The target is the IrrE N-terminal-like domain-containing protein from Peptoanaerobacter stomatis.

Target sequence: MRKEKQAVIELIKKYKTTNVYELCDCLNIDVSFSNIGQLRGFYRYLKRNYFIVINKNLSEKRREFVCAHELGHLILHKDENRILMDTNIHIPNRLENEANRFAIYLIFESLEKWQLRDYTNNELSCITGIPLKYLNELNF

Starting minibinder sequence: QTKYEKIEELFDKLDPDMSDEDIKKAVKDFLSQFGSDEAADAFVEDAFKDKNYAAFFGAVVSFVLNQ

Backbone model:
Amino acid sequence: MRKEKQAVIELIKKYKTTNVYELCDCLNIDVSFSNIGQLRGFYRYLKRNYFIVINKNLSEKRREFVCAHELGHLILHKDENRILMDTNIHIPNRLENEANRFAIYLIFESLEKWQLRDYTNNELSCITGIPLKYLNELNF
Amino acid sequence: QTKYEKIEELFDKLDPDMSDEDIKKAVKDFLSQFGSDEAADAFVEDAFKDKNYAAFFGAVVSFVLNQ
């Protein structure tokens, strides 16, 4: 089992929810929505706490994916996030792929089993905020 | 220098251990480059009134990107 999937299962087991905003609340992660131009979202560590800002111009479904992506960084890349953000280093594709897998695993746990069984990647992308390219290109 | 690069420079100056007043001062000084000190002061006091850092930095980033 991939570490991204294991982390999602553990979060859901502990907090009894697949709702990304409820998970953030349980983890004391502040989430806000703002017009941030071309950025989809960002996260930072400040005042001994993490916060996530999501672009308010995104659809509700895409906001959920972006929030889950940022949460994935905070869960999986805690030590790496501090170093990467402090030094203004470009985030490697591996870390982005892991955050995307985390987000997709979390969103899939909110779906009915028949939807995962019967829907194509196009249909899954339409009913979720998951970009189609990630469903097609990532290994799960 | 792009607006995104300026925003990253701001975040590079912020220390996780800074006081609220030090953070507000750093942001005020940063925002003064886009207008007046008075406008920067007014913006920071309004955006920080609820002490919500996610909303505050969301507003700061939004302000810079609309300059």

All structures and binding outcomes here were predictions, with no measured affinities behind them.

The first mutant, with alanine in place of the binder's Met18 and tyrosine in place of Phe57, was predicted to improve binding. Loop residue 18 kept its backbone hydrogen bond to the target's Lys47. In helix 4, Phe57 had lain against the target's Leu46 and Phe51, and tyrosine also reached Phe42 and Arg44, which the binder's Asp12 now met in a salt bridge. A ring with a polar tip plausibly suited this mixed surface, but neither edit was tested alone. Both were carried forward.

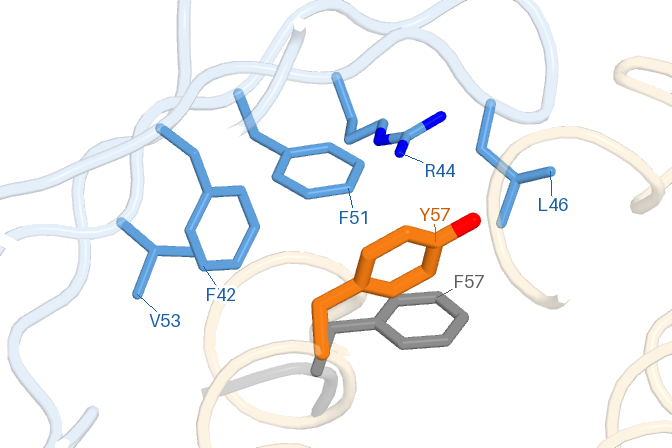
Tyrosine in place of Phe57 beside the target's Phe42, Arg44, Leu46 and Phe51, with the old side chain gray, the new one orange and target residues blue. Here and below, any dashes link polar atoms that lie close in one sampled model; a bond that most other predictions lack is treated as absent in the text.

With leucine in place of Glu5 and threonine in place of Asp20, predicted affinity fell far below that of the best design so far. Position 5, in helix 1, had no lasting target contact either way. Asp20, in helix 2, had formed a salt bridge with the target's Lys47, which uncharged threonine only grazed. Losing that charge pair was a likely contributor.

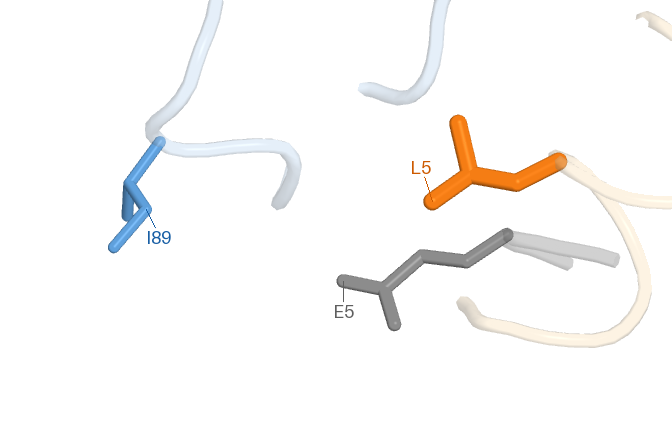
Leucine in place of Glu5, near the target's Ile89.

When introduced into helix 1, isoleucine in place of Glu8 greatly impaired modelled binding. Glutamate had rested against the target's Met85, whereas isoleucine leaned on Ile83, and the binder's Tyr53 lost a hydrogen bond to the target's Lys47. These shifts did not readily explain so large a drop.

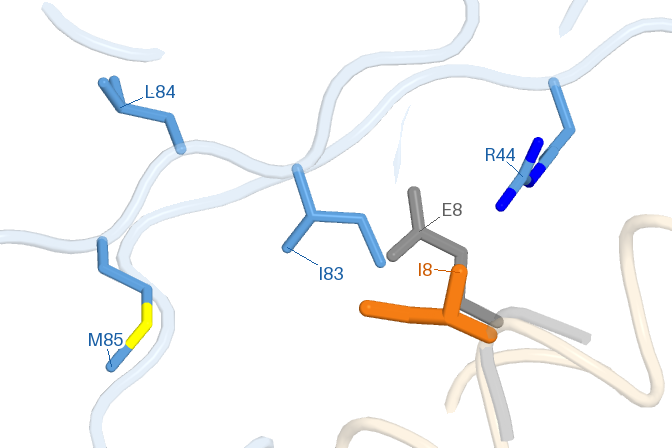
Isoleucine in place of Glu8, with the target's Arg44, Ile83, Leu84 and Met85.

For isoleucine in place of Phe11 and glutamate in place of Ala18, the predicted consequence for complex formation was a large loss. Phe11, in helix 1, had been touching the target's Met85, and the Ala18 backbone had bonded to its Lys47. The mutant could not be placed reliably, leaving its contacts and each edit's share unknown.

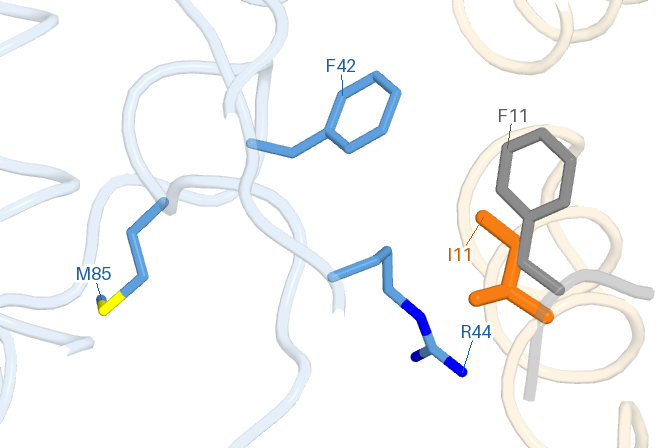
Isoleucine in place of Phe11, with the target's Phe42, Arg44 and Met85.

The mutant with tryptophan in place of Tyr57 was expected to bind the target far worse. The larger ring still met the target's Leu46 and Phe51 but gave up Phe42 and Arg44, while the binder's Tyr53 came away from Leu46. This suggested a site shaped for a single ring, where extra bulk disturbed the neighbors.

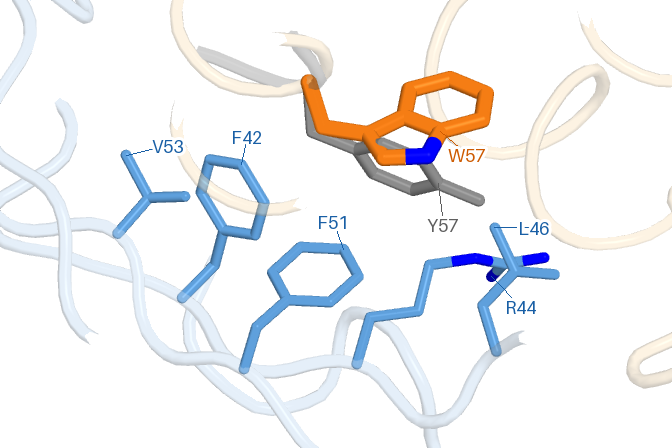
Tryptophan in place of Tyr57, among the target's Phe42, Arg44, Leu46 and Phe51.

Alanine in place of Ser19, together with phenylalanine in place of Leu65, sharply weakened predicted binding. Ser19, in a loop, had only brushed the target's Lys47, while Leu65, in helix 4, had sat against its Ile36. No dependable arrangement of the complex emerged. A rigid ring may have fitted poorly there, though the loop edit could also have been responsible.

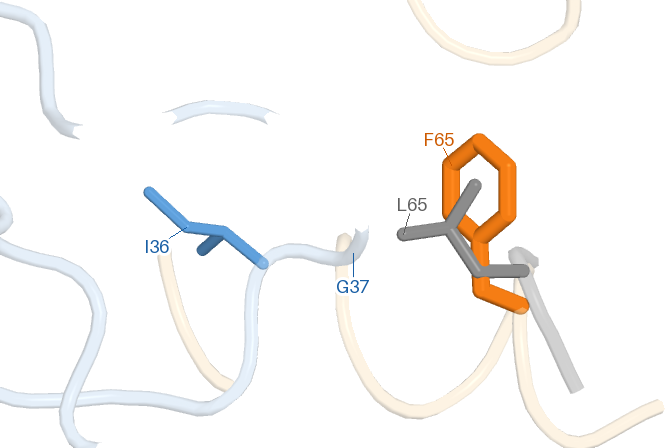
Phenylalanine in place of Leu65, beside the target's Ile36 and Gly37.

Computed affinity dropped steeply from the best design so far with arginine in place of the binder's Gly35. Neither residue engaged the target from this loop, yet the binder's Tyr4 lost its hydrogen bond to the target's Gln38 backbone and Pro16 left the target's Tyr45. Glycine permits backbone angles that other residues resist, so the effect may have passed through the binder's fold.

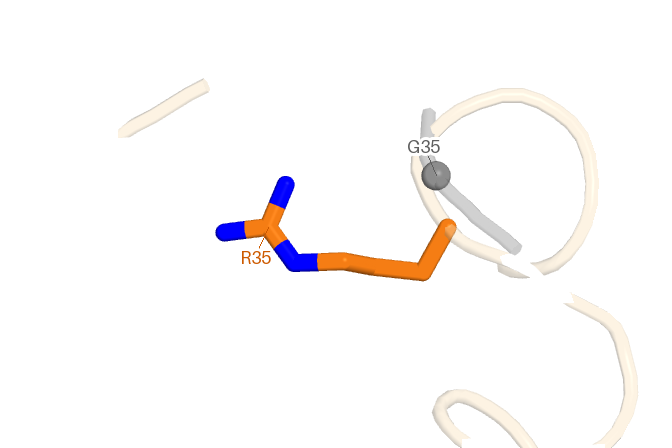
Arginine in place of Gly35, with the old binder laid onto the new pose and no target residue close enough to draw.

Introducing glutamine in place of Phe11 impaired predicted binding. The amide hydrogen-bonded to the target's Arg44, replacing the ring's contact with Met85. However, the binder's Asp12 lost its salt bridge to that arginine, and Tyr57 lost touch with the target's Leu46. The new bond apparently did not repay what it displaced.

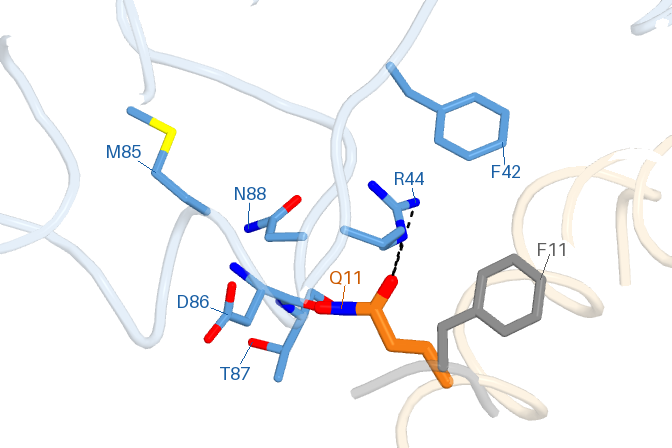
Glutamine in place of Phe11, with the target's Phe42, Arg44 and Met85.

Lysine in place of Ala54 brought a large loss in modelled complex formation. This helix 4 alanine had nestled against the target's Phe51. Lysine instead lay along the target's Ser32, with a backbone hydrogen bond between them. A long, charged side chain probably fitted badly where a methyl group had allowed close approach to the target's strands.

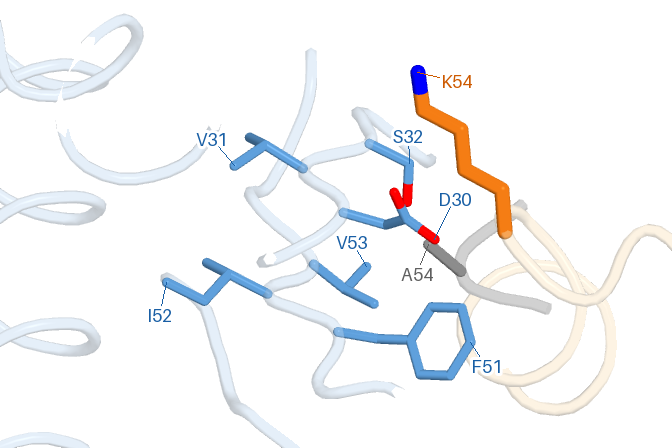
Lysine in place of Ala54, with the target's Asp30, Ser32 and Phe51.

The mutant with aspartate in place of Glu8 and glycine in place of Phe11 was predicted to bind worse. Both original residues had contacted the target's Met85. Both replacements turned to its Arg44, Asp8 through a salt bridge and Gly11 through a backbone hydrogen bond, while the binder's Tyr57 left the target's Leu46. Polar gains seemingly failed to offset lost packing, and glycine may also have loosened the helix.

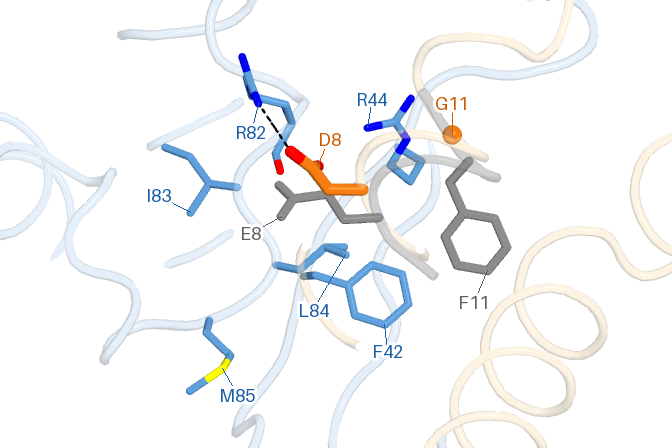
Aspartate in place of Glu8 and glycine in place of Phe11, with the target's Phe42, Arg44, Leu84 and Met85.

Tryptophan in place of Asp12 severely weakened computed binding. The aspartate, in helix 1, had paired with the target's Arg44, and the mutant had no trustworthy placement on the target. Trading a small negative group for a bulky neutral ring beside arginine was a plausible cause.

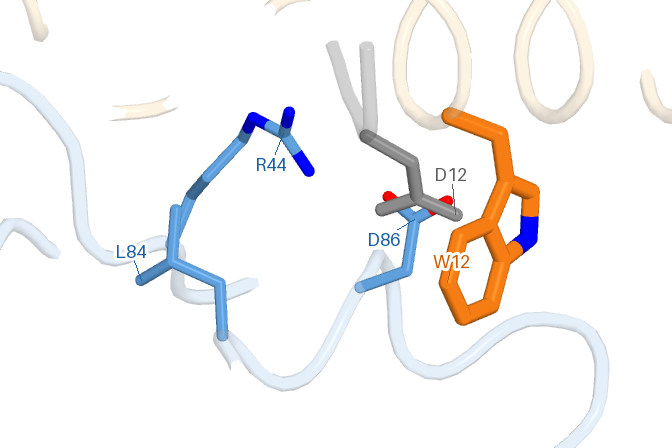
Tryptophan in place of Asp12, with the target's Arg44, Leu84 and Asp86.

With proline in place of the binder's Asp37 and glutamate in place of its Asp46, predicted affinity rose above that of the best design so far. Both positions lay in helix 3, without steady target contact before or after. The binder's Phe11 gained the target's Leu46 and Ala54 gained Asp30, but Pro16 and Tyr53 lost hydrogen bonds to the target's Lys47, so the contacts offered no clear explanation. Proline often suits the start of a helix and glutamate its middle, which may have steadied the fold. Both edits were kept.

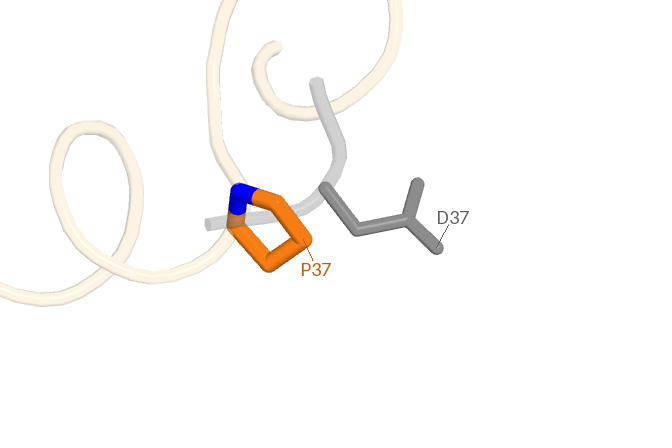
Proline in place of Asp37, with no target residue close enough to draw.

When introduced together, aspartates in place of Ala55 and Ala59 greatly impaired expected binding. These helix 4 alanines had lightly touched the target's Ser32 and Ser34, respectively, and the mutant's position on the target was uncertain. Charged groups may have been hard to accommodate so near the strand, or may have destabilized the helix.

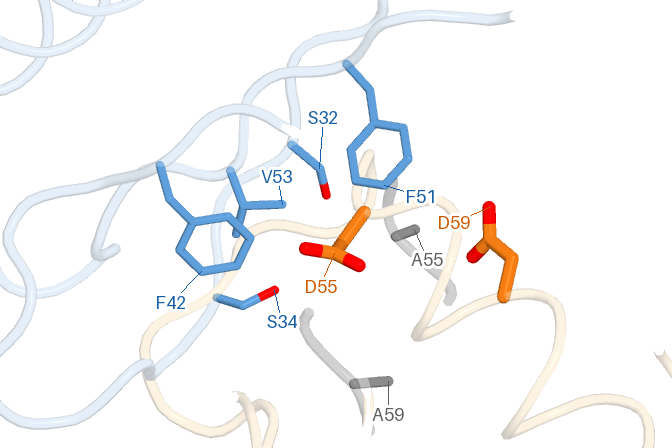
Aspartates in place of Ala55 and Ala59, laid onto the earlier design's pose, with the target's Ser32, Ser34 and Phe51.

For isoleucine in place of Leu14, the predicted result was a gain in complex formation. Either side chain only skimmed the target's Leu46 from this loop. Nearby, the binder's Phe11 moved from the target's Leu46 to Phe42 and made a backbone hydrogen bond with Arg44, and Pro16 regained the target's Tyr45, although Asp17 lost a salt bridge to the target's Arg48. Isoleucine's branching may have reseated its neighbors. The edit was carried forward.

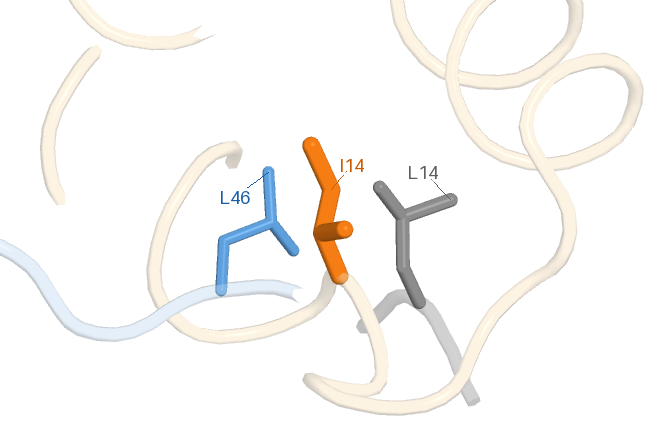
Isoleucine in place of Leu14, beside the target's Leu46.

The mutant with leucine in place of Phe11 was predicted to bind far worse. Leucine hardly reached the target's Phe42 and Arg44, losing both the ring packing and the backbone hydrogen bond. Since every replacement tried here had fared poorly, whether polar, tiny or aliphatic, the flat aromatic shape seemed to matter more than hydrophobicity alone.

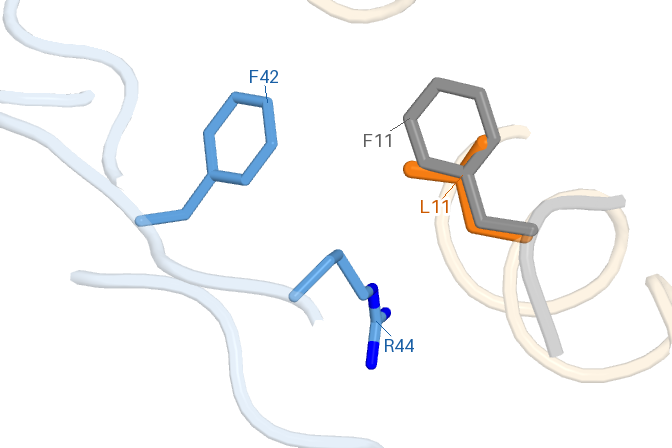
Leucine in place of Phe11, with the target's Phe42 and Arg44.

Valine in place of Asp12 weakened predicted binding. The salt bridge to the target's Arg44 gave way to glancing contacts with Arg44, Asn81 and Ile83. A new backbone hydrogen bond from the binder's Ile14 to that arginine did not appear to compensate. As with tryptophan, the missing negative charge was a likely cause.

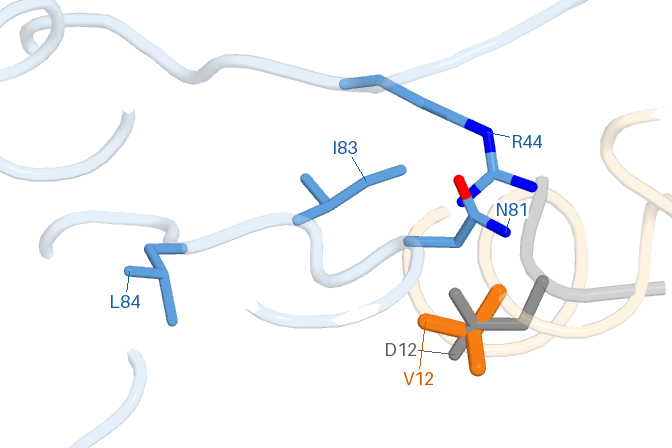
Valine in place of Asp12, with the target's Arg44, Asn81 and Ile83.

Modelled affinity fell far below that of the best design so far with valine in place of Tyr4 and phenylalanine in place of Asp12. From helix 1, Tyr4 had hydrogen-bonded to the target's Gln38 backbone and lain against Leu39 and Met85, whereas short valine scarcely reached Gln38 and Leu39. Phe12 met the target's Asn81 instead of pairing with Arg44. Either edit could have driven the drop.

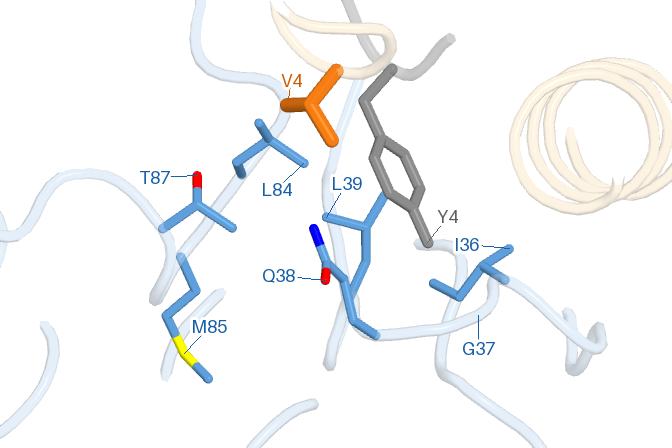
Valine in place of Tyr4, with the target's Gln38, Leu39 and Met85.

When introduced into this binder, methionine in place of Leu65 had essentially no effect on predicted binding. Contact shifted from the target's Ile36 to its Gly37, suggesting that this edge of the interface tolerated a flexible nonpolar chain. Leucine was retained.

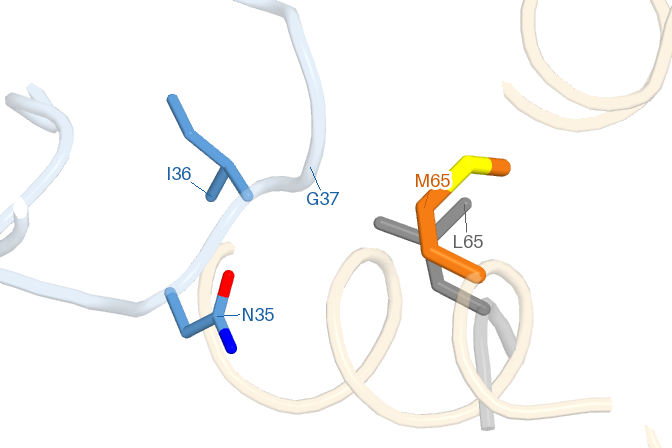
Methionine in place of Leu65, with the target's Asn35, Ile36 and Gly37.

The best design overall carried Ile14, Ala18, Pro37, Glu46 and Tyr57. It was predicted to bind far better than the starting design, with a confidently modelled interface.

Final sequence: QTKYEKIEELFDKIDPDASDEDIKKAVKDFLSQFGSPEAADAFVEEAFKDKNYAAFYGAVVSFVLNQ

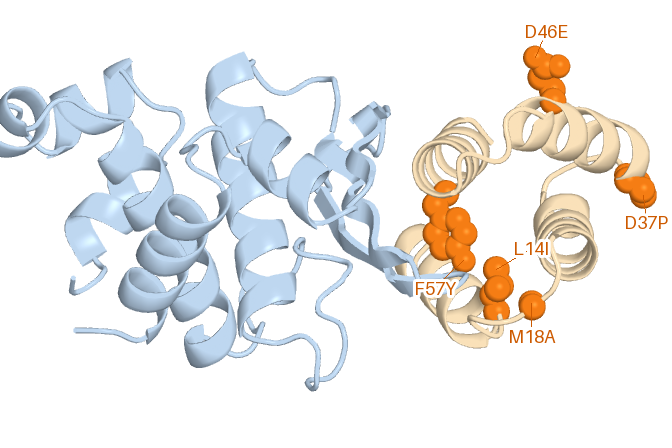
The final complex, with the target pale blue, the binder pale orange and side chains that differ from the start as orange spheres.

The predictions favored a binder that covered the target's Phe42, Leu46 and Phe51 with single aromatic rings: phenylalanine at binder position 11, and tyrosines at 53 and 57. Around these, they favored small alanine at 54 against the target's Phe51, alanines at 55 and 59, and aliphatic chains at 61 and 65 near its Ile36. The target's positive charges were best met by aspartates, at binder position 12 for Arg44 and, less certainly, at 20 for Lys47, which also bonded to the binder's backbone at 16 and 18. The binder's Tyr4 and Glu8 covered the target's loops around Leu39 and Leu84.

The predictions also favored glycine at binder position 35, isoleucine at 14, and Pro37 with Glu46, despite little or no direct contact. They disfavored replacing the ring at 11, enlarging it at 57, making positions 8 or 12 hydrophobic, and putting charges on the small residues of helix 4 that faced the target's strands.